# Nanobody variants against a HicA family toxin

Target, a type II toxin-antitoxin system HicA family toxin: MSTLTIDAGELTAAEIIDALEDGQRVVVRLEMLGGVHEVTLRHDGTTYYCDTPTTLHKHDSADEMRTCIERMGYGRD

Starting nanobody (VHH): QVQLVESGGGVVQPGRSLRLSCAASGFTLSHYPMGWYRQAPGKQRELVASIMGDTAERYYADSVKGRFTISRDNSKNTMYLQMNSLKPEDTAVYYCAKLKFRLRGVEGSVWGQGTQVTVSS

Folding the sequences together gives this model.
Amino acid sequence: MSTLTIDAGELTAAEIIDALEDGQRVVVRLEMLGGVHEVTLRHDGTTYYCDTPTTLHKHDSADEMRTCIERMGYGRD
Amino acid sequence: QVQLVESGGGVVQPGRSLRLSCAASGFTLSHYPMGWYRQAPGKQRELVASIMGDTAERYYADSVKGRFTISRDNSKNTMYLQMNSLKPEDTAVYYCAKLKFRLRGVEGSVWGQGTQVTVSS
């Protein structure tokens, strides 16, 4: 198991999904109003997770996870 | 046709309050990171508050922390900025924006036309 740490926009949504499906945990760093916030993205073989300090969000499909990645701006394009 | 429309600006005395509204159409506001910017005459537009899409986490610039509150009402597809304890330094045109993260931070990708807030004695 490995962890890939990226800045928001460093990888495309497709590249992030590929990493998750290969069993990697992806930590996305986001800069917002002078802070750096981290979100952990992962896939357990069935469910995709967006793990934040305050909440855990689940997505049942790669399409739903890709939509979330795109809306939030974790991925490039 | 994606659109953001701000309202609620005005002229008020220092120490008073205003609530700005940002009505969104053509997209679901709660699915995206959203923010309020302001631009004073001769200054660059600055992000003052933001609310994350799915997480609803809120962030504020130091200059407004404790005085401004960002919120949203998903049933109305509308975002708000409650501005309390207003100071002359808060005088600006206020814009709501749909945000997009970049390698160099965050920027607005869809903008409203702005609403003027003037704080003077």
């Amino acid at each position: 198991m490995s962890t890939l740490t990226i800045d928001a926009g460093e990888l495309t949504a497709a590249e992030i999904i590929d990493a998750l499906e290969d069993g990697q945990r992806v930590v996305v760093r986001l800069e917002m109003l002078g802070g750096v916030h981290e979100v952990t993205l992962r896939h357990d073989g069935t469910t995709y997770y967006c793990d934040t300090p305050t909440t855990l969000h689940k997505h049942d499909s790669a399409d739903e996870m890709r939509t979330c990645i795109e809306r939030m701006g974790y991925g490039r394009d | 046709q994606v659109q953001l429309v701000e309202s609620g600006g005005g002229v008020v005395q220092p120490g008073r309050s205003l609530r700005l509204s940002c009505a969104a159409s053509g997209f679901t506001l709660s699915h995206y990171p959203m923010g309020w910017y302001r631009q004073a005459p001769g200054k660059q537009r600055e992000l003052v508050a933001s609310i994350m899409g799915d997480t609803a986490e809120r962030y504020y610039a130091d200059s407004v922390k404790g005085r401004f509150t960002i919120s949203r009402d998903n049933s109305k597809n509308t975002m708000y900025l409650q501005m309390n304890s207003l100071k002359p330094e808060d005088t600006a045109v206020y814009y709501c924006a749909k945000l997009k993260f970049r390698l160099r931070g965050v920027e607005g990708s869809v903008w409203g036309q702005g609403t003027q807030v003037t704080v003077s004695s």

The site comprised a strand surface, including target L30, M32, V39, T52, T55 and H57, together with adjoining loops and a helix bearing R71 and M72. In the starting model, binder H31, Y32 and P33 of CDR1 and M52 of CDR2 lay against that helix. Binder L47, Y59 and F101 covered a nonpolar patch formed by target L30, M32 and L33, while binder E57 hydrogen-bonded to target T54.

All structures were computed, and the effect of each edit was inferred from the predicted interface rather than measured. Each round tested an edit on the best design so far, termed the reference. Residues are numbered sequentially along each chain.

## Round 1: F101L

The CDR3 edit F101L left predicted affinity about the same. The phenylalanine had rested against target L30 and M32. Leucine kept L30, lost M32 and reached target A8, G73 and Y74, suggesting that a smaller nonpolar side chain could find equivalent packing. The reference retained F101.

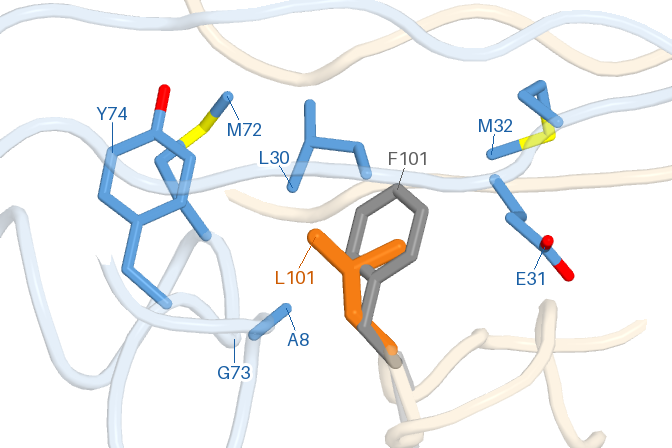
F101L near target A8, L30, M32, G73 and Y74, with the old side chain in gray, the new one in orange and target residues in blue. Each close-up shows one of several predicted models, with close polar atoms joined by dashes; the text counts only contacts that most of the models share.

## Round 2: D54E

With D54E in CDR2, predicted affinity rose. Aspartate had only grazed target H57 and M72, whereas glutamate lay against H57 and hydrogen-bonded to it. The extra methylene probably brought the carboxylate within reach of the imidazole ring. Although binder Y59 lost its contact with target L33, this variant became the reference.

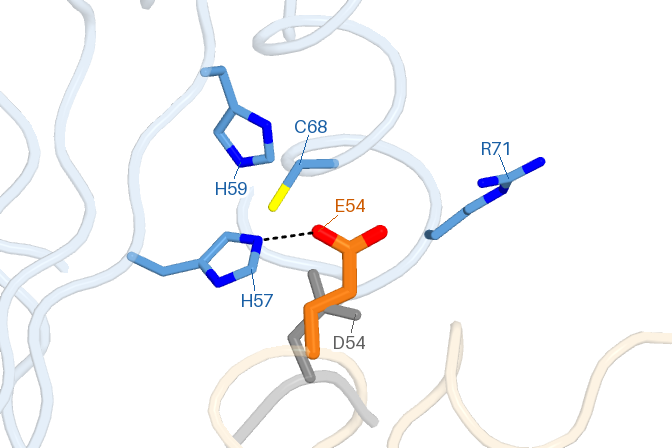
D54E with target H57, H59, C68 and R71.

## Round 3: V106G

V106G, in CDR3, was predicted to destabilize the complex and was not kept. Valine had packed against target M32, while glycine merely brushed target E31. Binder F101 also lost target A8, and binder L103 exchanged target E10 for D7. Reduced nonpolar packing or a more flexible loop may have mattered in this background.

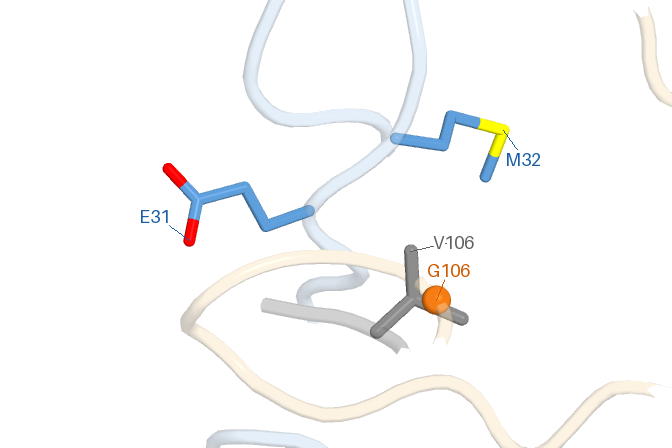
V106G beside target E31 and M32.

## Round 4: E57Q

Predicted affinity fell with the CDR2 edit E57Q. Glutamate had hydrogen-bonded to target T52 and T54 and rested against T52. Glutamine bonded to and packed against T54 alone, and binder Y59 regained target L33. The two side chains are similar in size, so the carboxylate appeared to suit the threonines better than a neutral amide. E57 was retained.

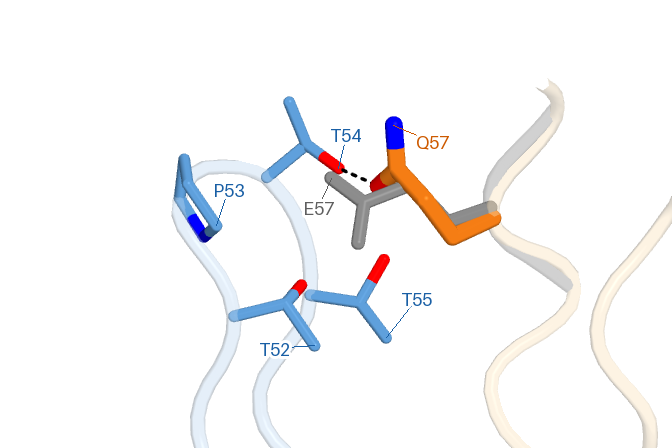
E57Q with target T52, P53, T54 and T55.

## Round 5: E57R

E57R lowered predicted affinity sharply and was discarded. The variant could not be placed reliably on the target, leaving its contacts unknown. Arginine is longer and positively charged, and its side chain donates hydrogen bonds, so it probably could not replace glutamate as an acceptor for target T52 and T54.

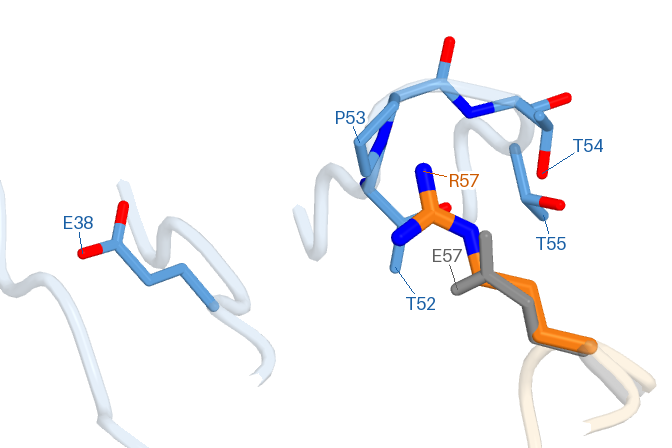
E57R superimposed on the reference pose, near target E38, T52, T54 and T55.

## Round 6: G105Y

G105Y in CDR3 was predicted to be tolerated, with no clear gain. Glycine and tyrosine each made only marginal contact with target E31. The position apparently had room for a ring but offered it little to bind, and the reference stayed unchanged.

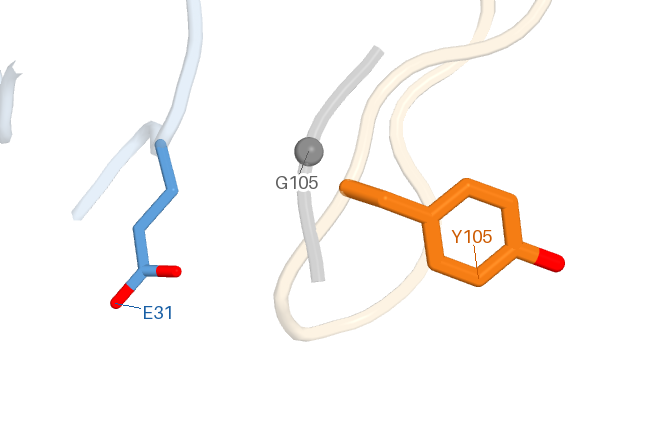
G105Y next to target E31.

## Round 7: Y32L

The CDR1 edit Y32L was predicted to be highly damaging. Tyrosine had lain against target R71, and the leucine variant yielded no dependable model of the complex. A flat aromatic ring can support an arginine through stacking and cation-π interactions, which a branched aliphatic side chain presumably could not reproduce. Y32 was kept.

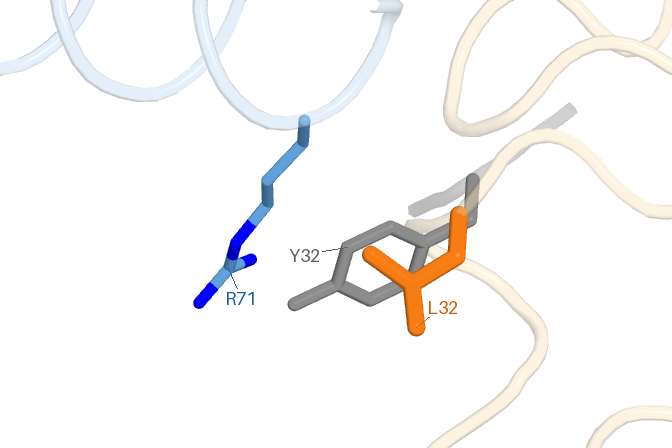
Y32L beside target R71.

## Round 8: E57S

A large decrease in predicted affinity followed E57S, which was not carried forward. The binding orientation of this variant was uncertain. Serine can form hydrogen bonds, but it is uncharged and was probably too short to span target T52 and T54 as glutamate had.

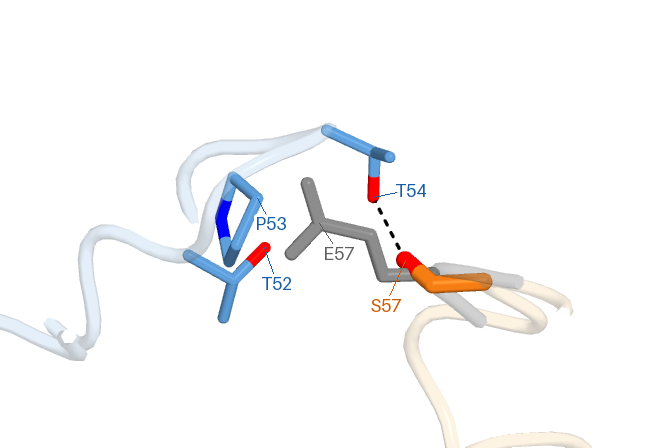
E57S with target T52, P53 and T54.

## Round 9: T55L

T55L in the binder's CDR2 was predicted to stabilize the complex, and it entered the reference. Threonine had sat at the edge of contact with target T55, M72 and Y74. Leucine packed against target V39 and T55, consistent with a larger nonpolar side chain filling space over the strands that threonine had left open.

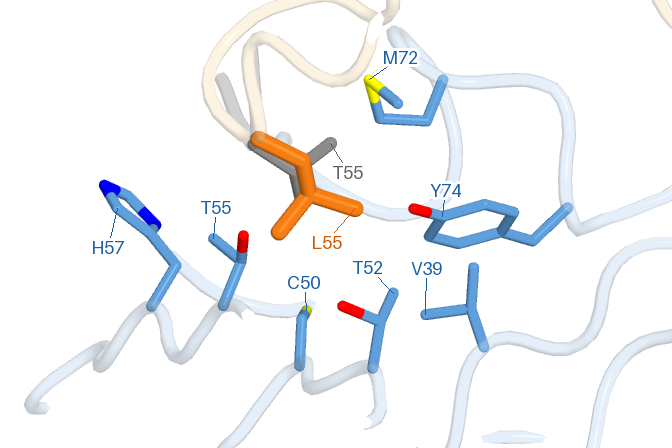
Binder T55L among target V39, C50, T55, H57, M72 and Y74.

## Round 10: L55N

At the same position, L55N gave lower predicted affinity. Asparagine leaned against target H57 in place of V39 and T55. Elsewhere, binder V106 lost target M32, while binder E57 gained packing with target P53 and T54 and binder Y59 with target L33. Both threonine and asparagine had now ranked below leucine, suggesting a preference for nonpolar bulk near target V39. L55 remained.

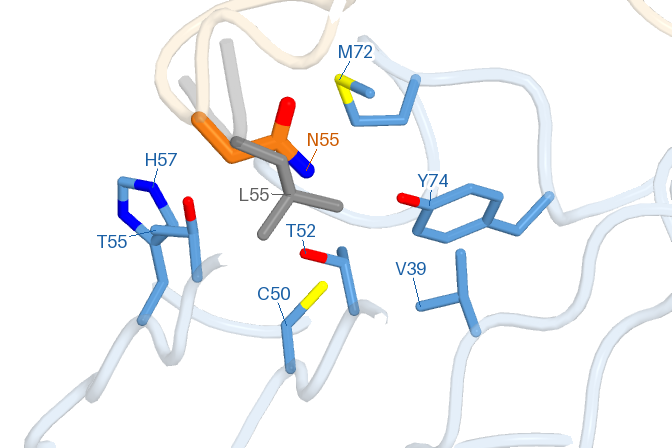
L55N among target V39, C50, T52, T55 and H57.

## Round 11: V106G

When V106G was applied to the reference carrying L55, predicted affinity decreased. The valine's contact with target M32 disappeared, and glycine made no consistent contact of its own. Binder L103 also lost target E10. New packing of binder L55 with target C50, and of binder Y59 with target L33, apparently did not compensate, and valine was retained.

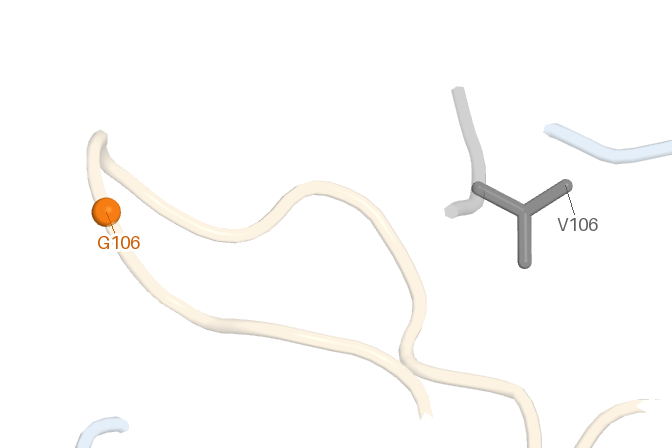
V106G, with the previous binder superimposed on the new pose.

## Round 12: K100D

The CDR3 charge reversal K100D was predicted to be advantageous. Lysine had formed a salt bridge with D77, the last residue of the target sequence, whereas aspartate had no persistent partner on the target. Binder E57 gained packing with target T55, and binder L103 lost target E10. These contacts did not readily explain the improvement, though an indirect effect on loop position was possible. The variant became the reference.

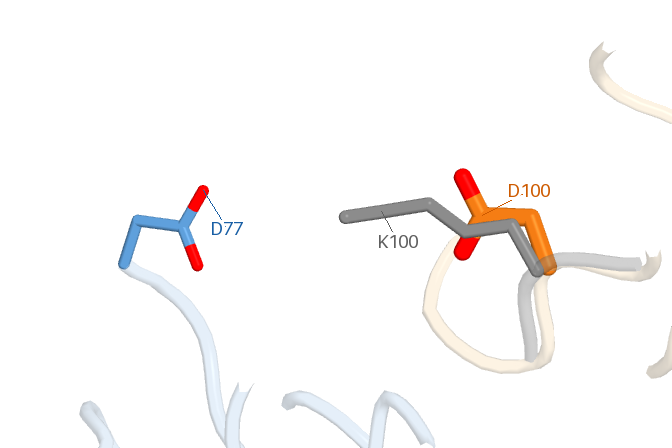
K100D with target D77.

## Round 13: Y32K

Predicted affinity fell steeply with Y32K, and the edit was dropped. No reliable bound arrangement emerged. Lysine removed the ring that had supported target R71 and would have put a positive charge beside that arginine, either of which could have contributed.

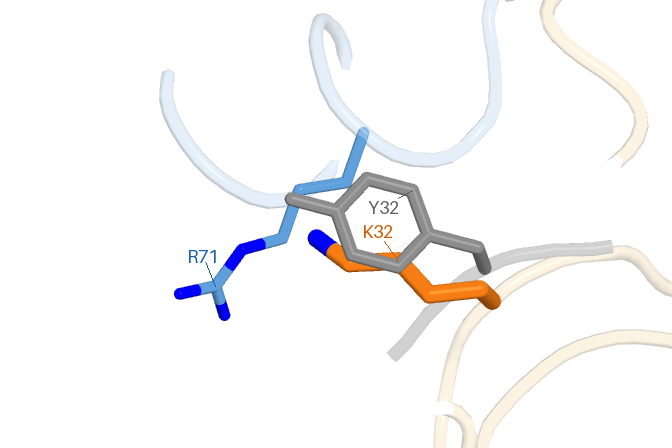
Y32K superimposed on the reference pose, beside target R71.

## Round 14: V106G

On the reference carrying D100, V106G left predicted affinity essentially unchanged. Glycine again gave up target M32 and only skimmed E31. Binder L55 gained target L56, while binder E57 lost a hydrogen bond to target T55. The cost of removing valine thus seemed to depend on the surrounding sequence, for reasons the contacts did not reveal. The reference kept V106.

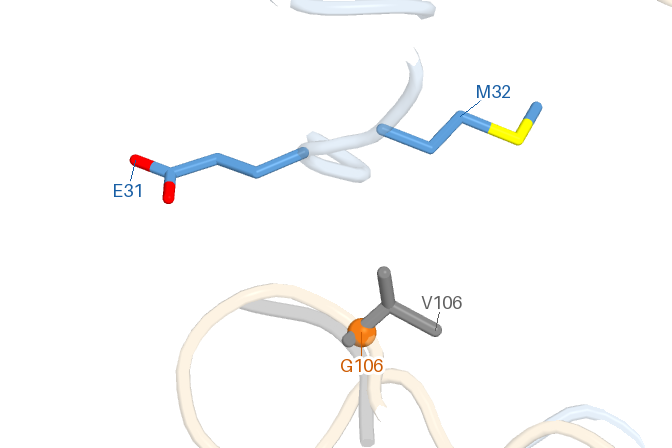
V106G near target E31 and M32.

## Round 15: G53W

G53W in CDR2 was predicted to destabilize the complex severely and was not adopted. Glycine had made only glancing contact with target M72, and the tryptophan variant had no well-defined placement. The indole may have been too large for the space beside the helix, or the loop may have needed a backbone conformation that favors glycine.

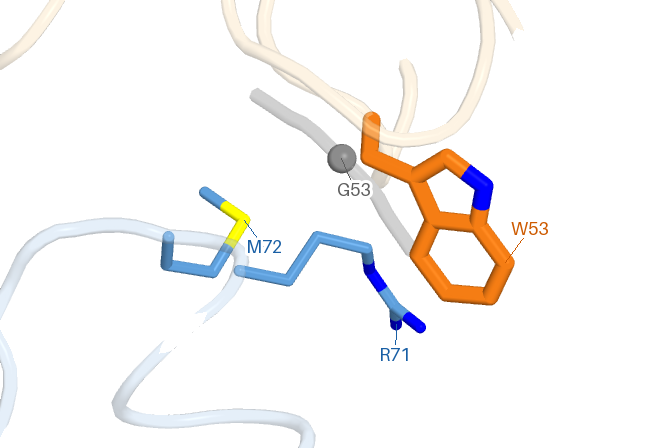
G53W with target R71 and M72.

## Round 16: Y32M

Y32M gave much lower predicted affinity. Methionine still touched target R71 and also reached M72, but the nanobody shifted. Binder H31 lost its packing against target R71, and binder P33 and M52 lost target M72. Binder E54 gained packing and a hydrogen bond with target T52, plus a backbone-to-backbone hydrogen bond with target T54. Together with the leucine and lysine variants, this suggested that tyrosine helped seat CDR1 on the helix. Y32 stayed in place.

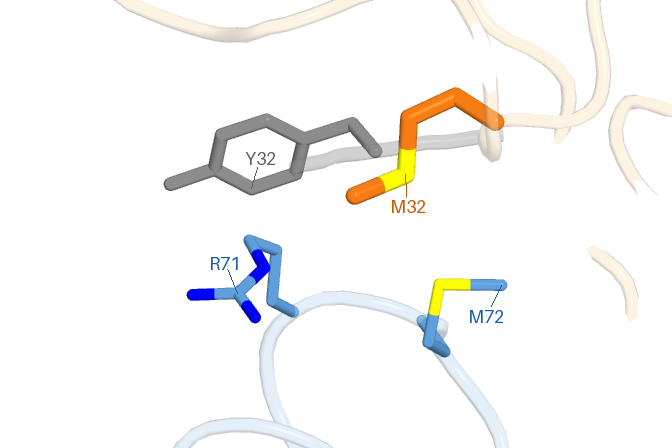
Y32M beside target R71 and M72.

## Round 17: V106R

With V106R, predicted affinity decreased, and the reference was retained. Arginine lost the valine's packing against target M32 and formed no lasting contact, even with the nearby acidic target E31. Since glycine had been tolerated in this background, the lost packing alone was an unlikely explanation, and arginine's bulk or charge may have added a cost.

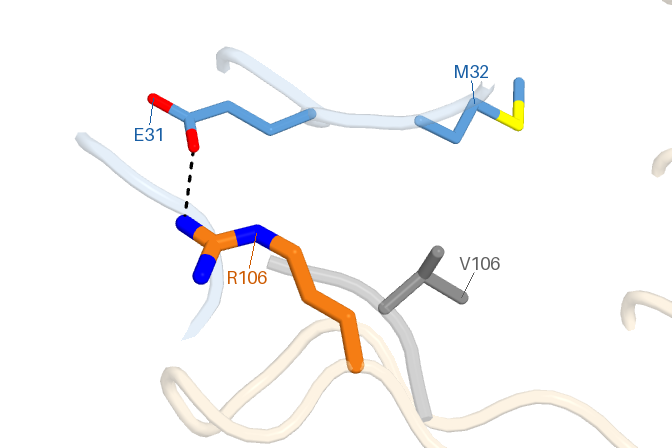
V106R with target E31 and M32.

## The design carrying D54E, T55L and K100D

Best design of the series: QVQLVESGGGVVQPGRSLRLSCAASGFTLSHYPMGWYRQAPGKQRELVASIMGELAERYYADSVKGRFTISRDNSKNTMYLQMNSLKPEDTAVYYCAKLDFRLRGVEGSVWGQGTQVTVSS

This design had far higher predicted affinity than the starting nanobody, and its interface was modelled with confidence.

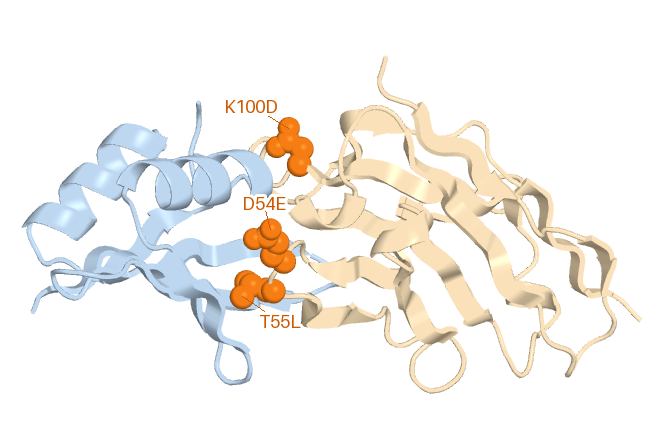
The whole final complex, with the target in pale blue, the binder in pale orange and the side chains from D54E, T55L and K100D as orange spheres.

## What the target favored in a binder

At the target helix, the predictions favored tyrosine at binder position 32 against R71 and glycine over tryptophan at position 53 beside M72. Binder H31, P33 and M52 also contacted this helix but were not varied. Along the strands, they favored glutamate at binder position 54 to reach target H57, a nonpolar leucine at 55 against target V39 and T55, and glutamate at 57 to hydrogen-bond with target T52, T54 and T55.

The patch around target M32 was covered by nonpolar and aromatic side chains from binder L47, M52, Y59, F101 and V106, while binder R102 hydrogen-bonded to the backbone of target G75. CDR3 was comparatively permissive, accepting leucine at 101 and tyrosine at 105. Aspartate was favored over lysine at 100 despite the loss of a salt bridge.

The predictions argued most strongly against leucine, lysine or methionine at binder position 32, tryptophan at 53, and arginine or serine at 57. They also disfavored glutamine at 57, small polar residues at 55, arginine at 106 and, in the backgrounds carrying K100, glycine at 106.